User: The target is an acyl-CoA thioesterase from Pseudomonadota, and the binder is an antibody Fv.

Target sequence: MKFDWPVQVYWEDTDAGGVVYHSQYLNFMERARTEFLRSLGLMQTALRDDLGVLFVVRNIQIRFKKPANFDDALNVNTQLLKVGRSLLEFEQNIYRGDEHLIAAKVDVVCIGADSFKPVSIPSQMMSLLTL

Starting Fv: VH: EVQLVESGGDLVKPGGSLKLSCAASRFMSNWLYVSWVRQTPDKRLEWVATIFNNGKDKYYPDSVKGRFTISRDNAKNTLYLQMSSLRSEDTAMYYCARPRQYALAYWGQGTSVTVSS VL: DVVMTQTPLSLPVSLGDQASISCRSSQSVQDDNGTNMLHWYLQKPGQSPKVLMYKASNRASGVSDRFSGSGSGTDFTLKISRVEAEDLGVYFCSQNLGLDITFGAGTKLELK

Here is the predicted structure of the unmutated complex.
């Protein structure tokens, strides 16, 4: 399943030369993952309140292919590759038009909101993670 | 704090149809799912339907599958239960309920449905 | 279907008594993390059910510490250390390990 999220680059995202700082791509990808889950009905507040769970990032592998600049219109493509017992594995790619800027794989783990320990993804969420 | 109010319960004949509503005080769009549960005259509780936030993932027990349809309108904070092909065993008090920490933590006051000739 | 069996169905008590209600499931309601997806509800006369305990042993907000829950897997117990008048009503156990929700038949706690 693929999901596209638009991002407009602002000065606050860049260094003095208007080049997007490396860490800012992580924020763009996080927004896209949040909106991907929201589109499935999996809001973070509902997960915490109704099921007592949260998602946290466990691992990010990222390749910086080409820089983004101030005023660029970016597309963050998000694809859910695997649903494990406690783990979601995402592939995320950032484009400017057809130009591929960032390639990443992101693992998030389901944790208990009170325990902060990994837990199995609740069956109530599993039904929403498949089409 | 959270208030759920059911309505639309009535006396209907076997084979008839009825649509129940459940009005939420606010923020139903923030709830992962909402369920209908009924209490029969012998006081037993029976889960009837669940609908998830996306409005598409719907689940029913075999006793009502194919006869009942749950739906929700998040913009209006309203949950619906369309019942058809009603039988005498569908006579019950119908509650809507929402989860917190897995349990059905908030229940409405219920609306009464009687299926009788 | 996971069948929930409550015993007793009727529990006459005097105020101040200790009370104990059993709930048994036809299959384990414990998830992969060891969490028991078993909940207790109290329905007082003329009212809708209210959550009393969640996940076997956790008291819902505002519930007296006279209530305690225990058990694991298939066998669960709700205890009331000293019954008060406001505790009278029907107690239901429920499981929702999966998407299906099933309830016990209820235990009526009533004065002798």
């Amino acid at each position: 399943m693929k999901f596209d999220w638009p991002v407009q680059v602002y000065w606050e995202d860049t260094d003095a030369g208007g080049v997007v700082y490396h860490s800012q791509y992580l924020n763009f990808m996080e927004r896209a993952r949040t909106e991907f889950l929201r589109s499935l009905g999996l809001m973070q507040t509902a997960l915490r309140d109704d099921l007592g769970v949260l998602f946290v990032v466990r691992n990010i592998q990222i390749r910086f292919k080409k820089p983004a600049n101030f005023d660029d219109a970016l597309n963050v493509n998000t694809q859910l590759l695997k649903v494990g017992r406690s783990l979601l594995e995402f592939e995320q790619n950032i484009y400017r038009g057809d130009e591929h800027l960032i390639a990443a794989k992101v693992d998030v783990v389901c944790i208990g909101a009170d325990s902060f320990k990994p837990v199995s993804i609740p069956s109530q969420m599993m039904s929403l993670l498949t089409l | 704090e959270v208030q759920l109010v059911e309505s639309g319960g009535d006396l209907v004949k076997p084979g008839g149809s009825l649509k129940l509503s459940c009005a939420a005080s606010r923020f139903m769009s923030n709830w992962l799912y909402v369920s209908w549960v009924r209490q029969t005259p012998d006081k037993r509780l029976e889960w009837v339907a669940t609908i998830f936030n996306n409005g598409k993932d719907k689940y029913y027990p075999d006793s009502v599958k194919g006869r009942f349809t749950i739906s929700r309108d998040n913009a209006k904070n309203t949950l619906y239960l369309q019942m058809s092909s009603l039988r005498s065993e569908d006579t019950a008090m119908y509650y809507c309920a929402r989860p917190r920490q897995y349990a059905l933590a908030y229940w409405g006051q219920g609306t009464s449905v009687t299926v009788s000739s | 279907d996971v069948v929930m069996t409550q015993t007793p169905l009727s529990l006459p008590v005097s105020l101040g008594d200790q009370a104990s209600i059993s709930c048994r499931s036809s299959q384990s309601v414990q998830d992969d993390n060891g969490t028991n997806m078993l909940h207790w509800y109290l329905q007082k006369p003329g009212q809708s059910p209210k959550v009393l305990m969640y996940k076997a042993s956790n008291r819902a907000s505002g519930v007296s510490d006279r209530f305690s829950g225990s058990g694991s897997g298939t066998d669960f117990t709700l205890k009331i250390s000293r019954v008060e008048a406001e505790d009278l009503g029907v107690y239901f156990c429920s499981q929702n390990l999966g998407l299906d929700i099933t309830f016990g038949a209820g235990t009526k706690l009533e004065l002798k």

Where is the site?

Model: It spans target L40 to G52, including the acidic pair D49 and D50, along with R85 and a stretch from V119 to L128. Numbering runs sequentially along each chain, without an antibody scheme. Every structure and binding effect here is computed, and none is measured.

User: What does heavy-chain Q101R + light-chain N33D do?

Model: It comes out behind in the prediction, so the start remains the baseline. Heavy-chain Q101, in CDR-H3, hydrogen-bonds to the target backbone from R48 to D50. Light-chain N33, in CDR-L1, rests against target V119 and bonds to the S120 backbone. The variant cannot be placed reliably, so its contacts are unknown.

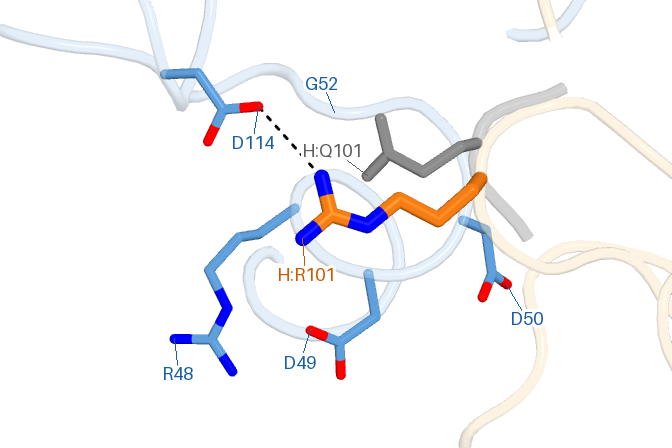
Heavy-chain Q101R near target R48, D49 and D50, with the old side chain gray, the new one orange and target residues blue. Dashes in these pictures mark polar contacts in a single prediction; some don't hold up in repeat predictions, and the text doesn't count them.

User: And heavy-chain Q101N + light-chain N33D?

Model: The modelled interaction again gets weaker, with no dependable placement. Both rounds share light-chain N33D, which trades an amide for a charge that cannot donate a hydrogen bond. That makes it a suspect, though it is never tested alone.

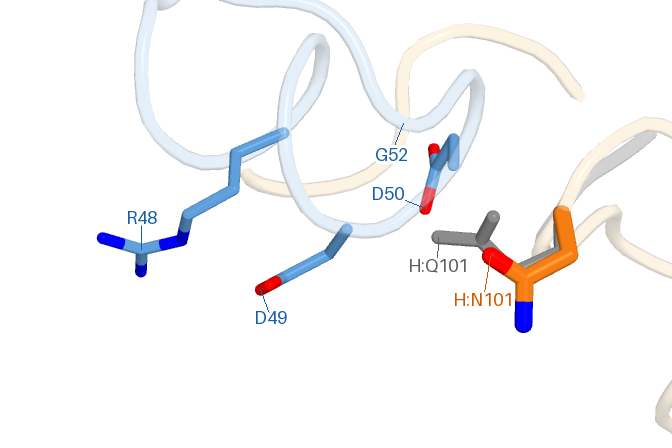
Heavy-chain Q101N beside target R48, D49 and D50.

User: What about heavy-chain N30W + R100H?

Model: The prediction is about level, and the baseline stays. In CDR-H1, tryptophan only grazes target M43 and A46, much as asparagine does. In CDR-H3, histidine lies against target D49 and bonds to its backbone, where arginine makes only glancing contact. Heavy-chain N54 gains a bond to the target L40 backbone, but heavy-chain R98 loses its salt bridge to target D50, perhaps cancelling the gains.

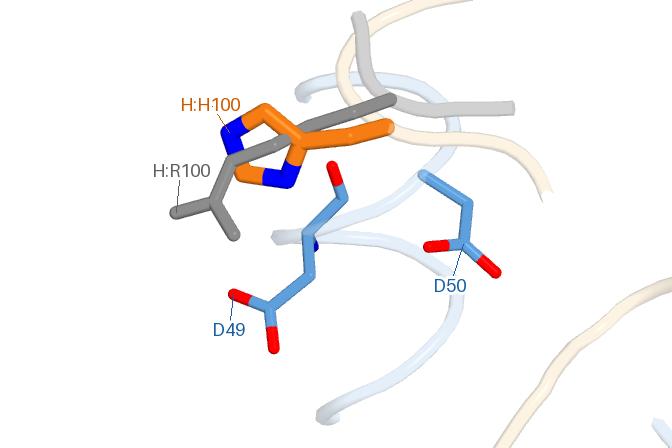
Heavy-chain R100H beside target D49 and D50.

User: How does heavy-chain W31K + D57N fare?

Model: It comes out ahead in the prediction and becomes the baseline. The CDR-H1 tryptophan hardly reaches target D50, whereas lysine forms salt bridges with both D49 and D50, although the heavy-chain R98 bridge goes. In CDR-H2, N57 keeps aspartate's contact with target L128 and adds a hydrogen bond to the S127 backbone. Both changes make chemical sense, and either could be responsible.

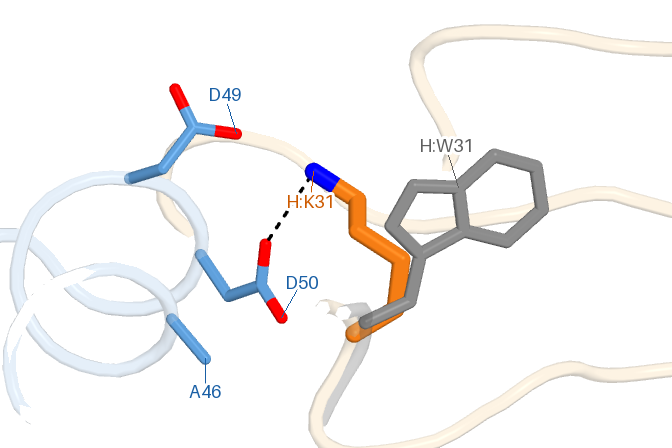
Heavy-chain W31K with target A46, D49 and D50.

User: What happens with heavy-chain S29V + P99I?

Model: The modelled interaction gets far weaker, and both are dropped. Heavy-chain S29, in CDR-H1, only brushes target M43, while P99, in CDR-H3, sits against target D50. Proline's ring may hold that loop in shape, but without a trustworthy structure for the variant, the cause is uncertain.

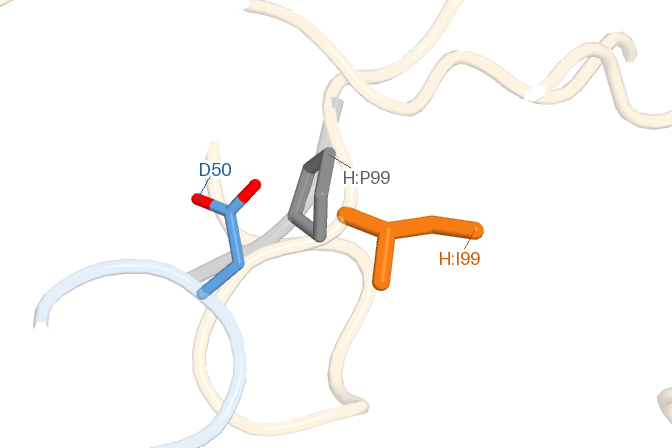
Heavy-chain P99I near target D50, with the variant laid onto the earlier design's pose.

User: And heavy-chain N30P + N57E?

Model: The prediction hardly moves, so neither is kept. Proline makes closer contact with target M43. Glutamate touches target S127 but gives up asparagine's backbone hydrogen bond and its contact with L128, which heavy-chain N54 now touches. The gains and losses may balance.

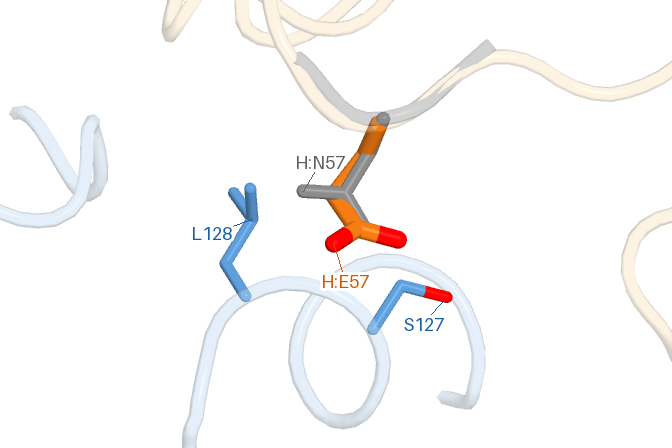
Heavy-chain N57E beside target S127 and L128.

User: What does heavy-chain K31W + N53V do?

Model: It roughly ties the baseline in the prediction and is set aside. Restoring tryptophan removes lysine's salt bridges, but heavy-chain R98 pairs with target D50 again. In CDR-H2, valine lies against target G41 just as asparagine does, and heavy-chain L32 and N54 pick up target L128. These contacts may compensate, so lysine does not look indispensable.

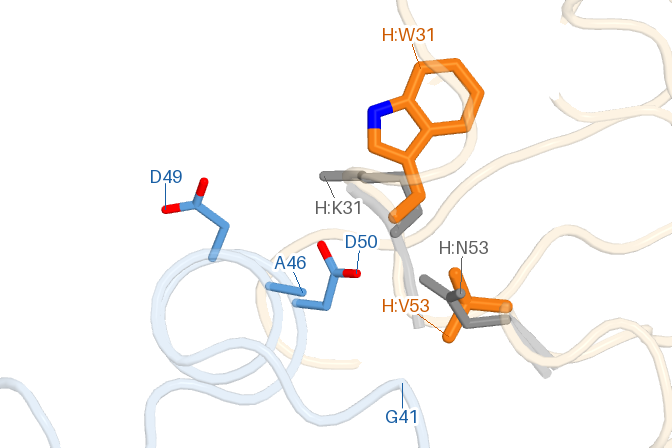
Heavy-chain K31W + N53V with target G41, A46, D49 and D50.

User: How about heavy-chain R100N + light-chain N33Q?

Model: This pair falls behind in the prediction and is discarded. In the current baseline, heavy-chain R100 forms a salt bridge with target D49, which neutral asparagine cannot supply. The longer light-chain Q33 still touches target V119 and S120 but loses the hydrogen bonds to S120. Either loss could matter.

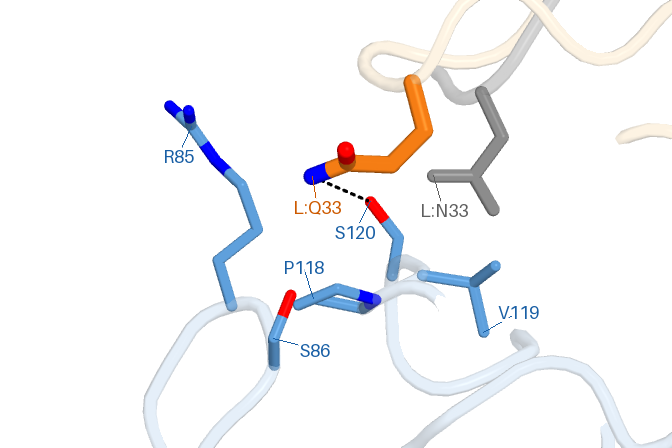
Light-chain N33Q near target R85, V119 and S120.

User: And heavy-chain F52Y + light-chain M37L?

Model: The modelled interaction gets stronger, and both edits join the baseline. In CDR-H2, tyrosine covers target Q124 and L128 as phenylalanine does. Light-chain position 37, in CDR-L1, has no lasting target contact with either side chain. The contacts do not explain the gain.

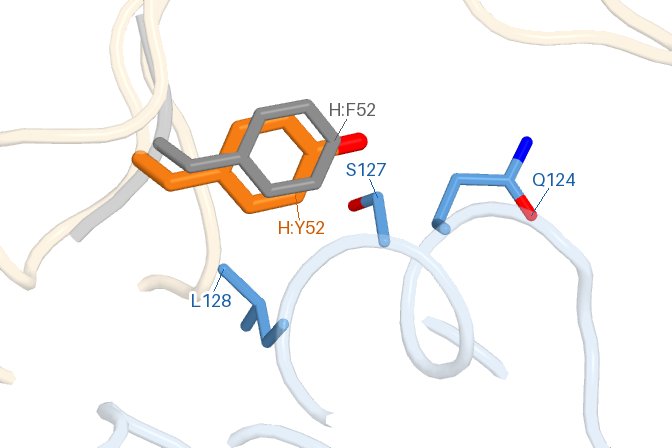
Heavy-chain F52Y with target Q124, S127 and L128.

User: What comes of heavy-chain V34A + N53Y?

Model: The prediction puts it ahead, making it the new baseline. Tyrosine meets target G41 and M43, as asparagine does in the preceding baseline, and its broad ring may cover that nonpolar patch better. Heavy-chain position 34, in CDR-H1, stays off the target, so any effect there is probably indirect. Heavy-chain Y59 also gains a hydrogen bond to target S127. The credit cannot be divided between the edits.

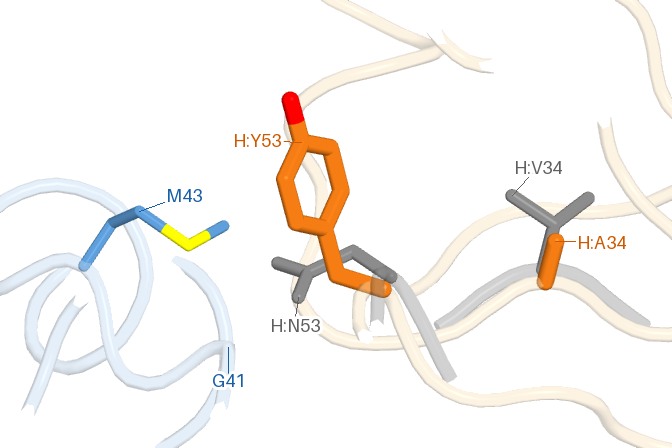
Heavy-chain N53Y + V34A, with target G41 and M43.

User: What about heavy-chain Q101N + light-chain D32E?

Model: The modelled interaction is essentially unchanged, and the baseline holds. Heavy-chain N101 keeps the backbone-to-backbone bonds with target D49 and D50 but loses glutamine's side-chain bonds to the R48 and D49 backbone. In CDR-L1, aspartate only skims target R85 and S120, while the longer glutamate forms a salt bridge with R85 and a hydrogen bond with S120. One edit may offset the other.

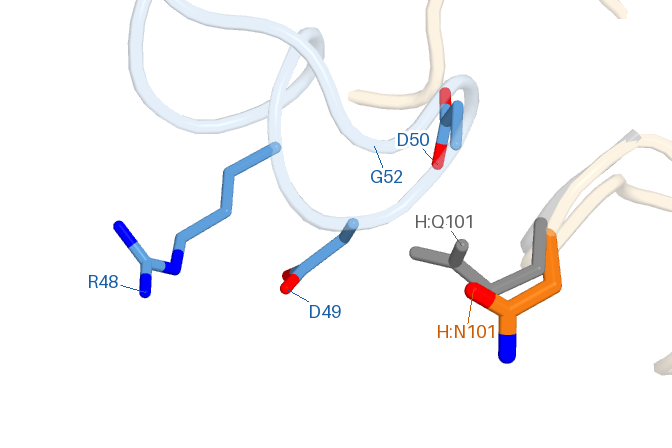
Heavy-chain Q101N next to target R48, D49 and D50.

User: And light-chain D32N + N33T?

Model: It comes out behind in the prediction, so neither carries forward. Light-chain N32 settles against target R85 but has no charge to pair with it. Threonine keeps contact with target V119 and S120 yet misses the S120 backbone bond, as glutamine does. Asparagine's length and amide may suit that spot particularly well.

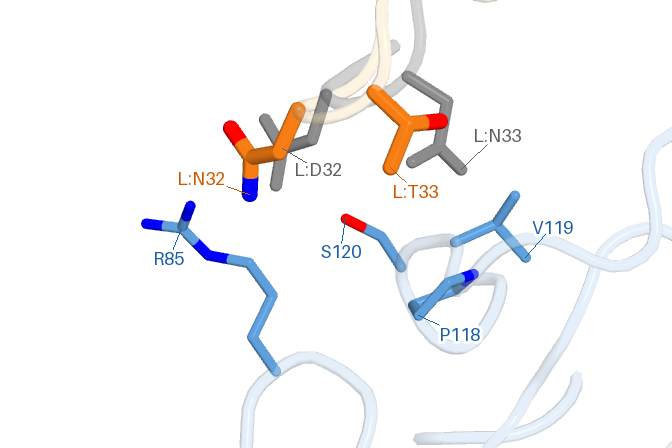
Light-chain N33T + D32N with target R85, V119 and S120.

User: How does heavy-chain N57Q + Q101K do?

Model: The modelled interaction gets weaker, leaving the baseline in place. Heavy-chain Q57 still touches target L128 but loses the S127 backbone bond. Heavy-chain K101 keeps only the backbone-to-backbone bonds and forms no salt bridge, despite the acids nearby. Similar losses are tolerated separately in earlier rounds, so their combination may be what costs here.

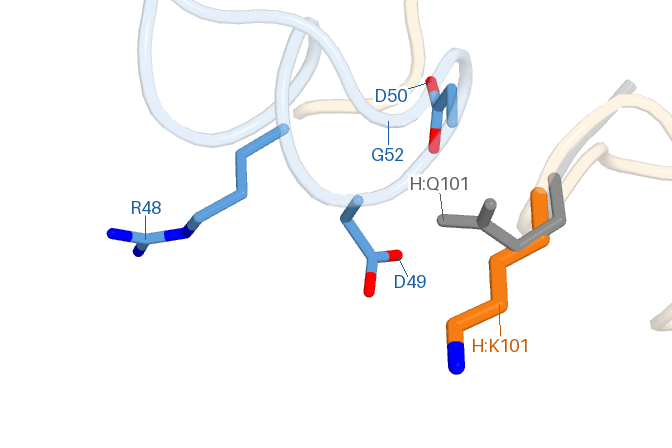
Heavy-chain Q101K near target R48, D49 and D50.

User: And heavy-chain K31I + light-chain L99H?

Model: It lands far behind in the prediction and is not kept. Isoleucine cannot form lysine's salt bridges, and heavy-chain R100 also loses its bridge to target D49, though heavy-chain R98 regains D50. In CDR-L3, histidine only grazes target S123, Q124 and S127, like leucine. Lost charge pairing is a plausible cause, but the variant with tryptophan at heavy-chain 31 holds level, so histidine may share the blame.

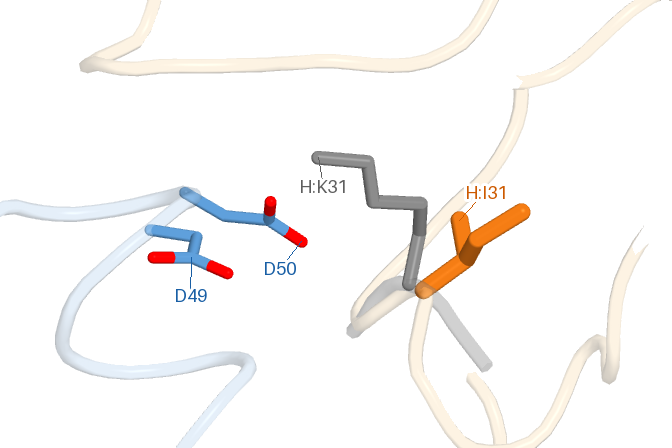
Heavy-chain K31I beside target D49 and D50.

User: Which design is best overall?

Model: The one carrying heavy-chain W31K + V34A + F52Y + N53Y + D57N and light-chain M37L. It comes out far ahead of the start in the prediction, with a confidently modelled interface.

Its sequence: VH: EVQLVESGGDLVKPGGSLKLSCAASRFMSNKLYASWVRQTPDKRLEWVATIYYNGKNKYYPDSVKGRFTISRDNAKNTLYLQMSSLRSEDTAMYYCARPRQYALAYWGQGTSVTVSS VL: DVVMTQTPLSLPVSLGDQASISCRSSQSVQDDNGTNLLHWYLQKPGQSPKVLMYKASNRASGVSDRFSGSGSGTDFTLKISRVEAEDLGVYFCSQNLGLDITFGAGTKLELK

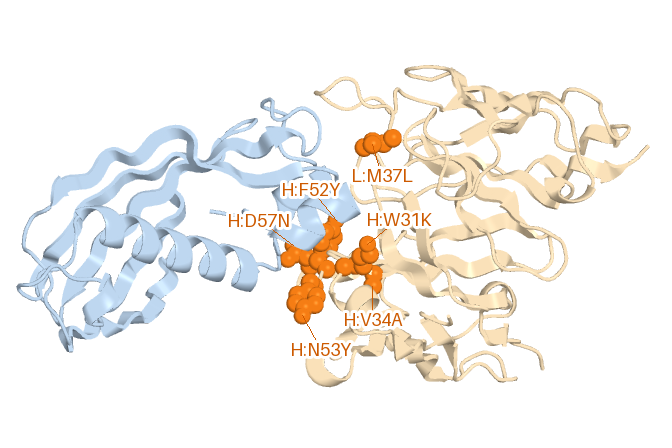
The whole final complex, with the target pale blue, the binder pale orange and side chains that differ from the start as orange spheres.

User: What does this target want from a binder?

Model: The predictions favor positive side chains facing target D49 and D50, supplied by heavy-chain K31 and R100, with heavy-chain Q101 and Y102 bonding to the backbone there. Heavy-chain L32 and Y102 provide nonpolar cover for target L51, and P99 rests on target D50. The favored design also places aromatic rings at heavy-chain 52, against target Q124 and L128, and at heavy-chain 53, against target G41 and M43. Short amides at heavy-chain 57 and light-chain 33 reach the backbone of target S127 and S120, respectively.

Since the edits come in pairs, the warnings are tentative. The predictions argue against replacing light-chain N33 or heavy-chain P99, putting a positive charge at heavy-chain 101, and combining heavy-chain K31I with light-chain L99H.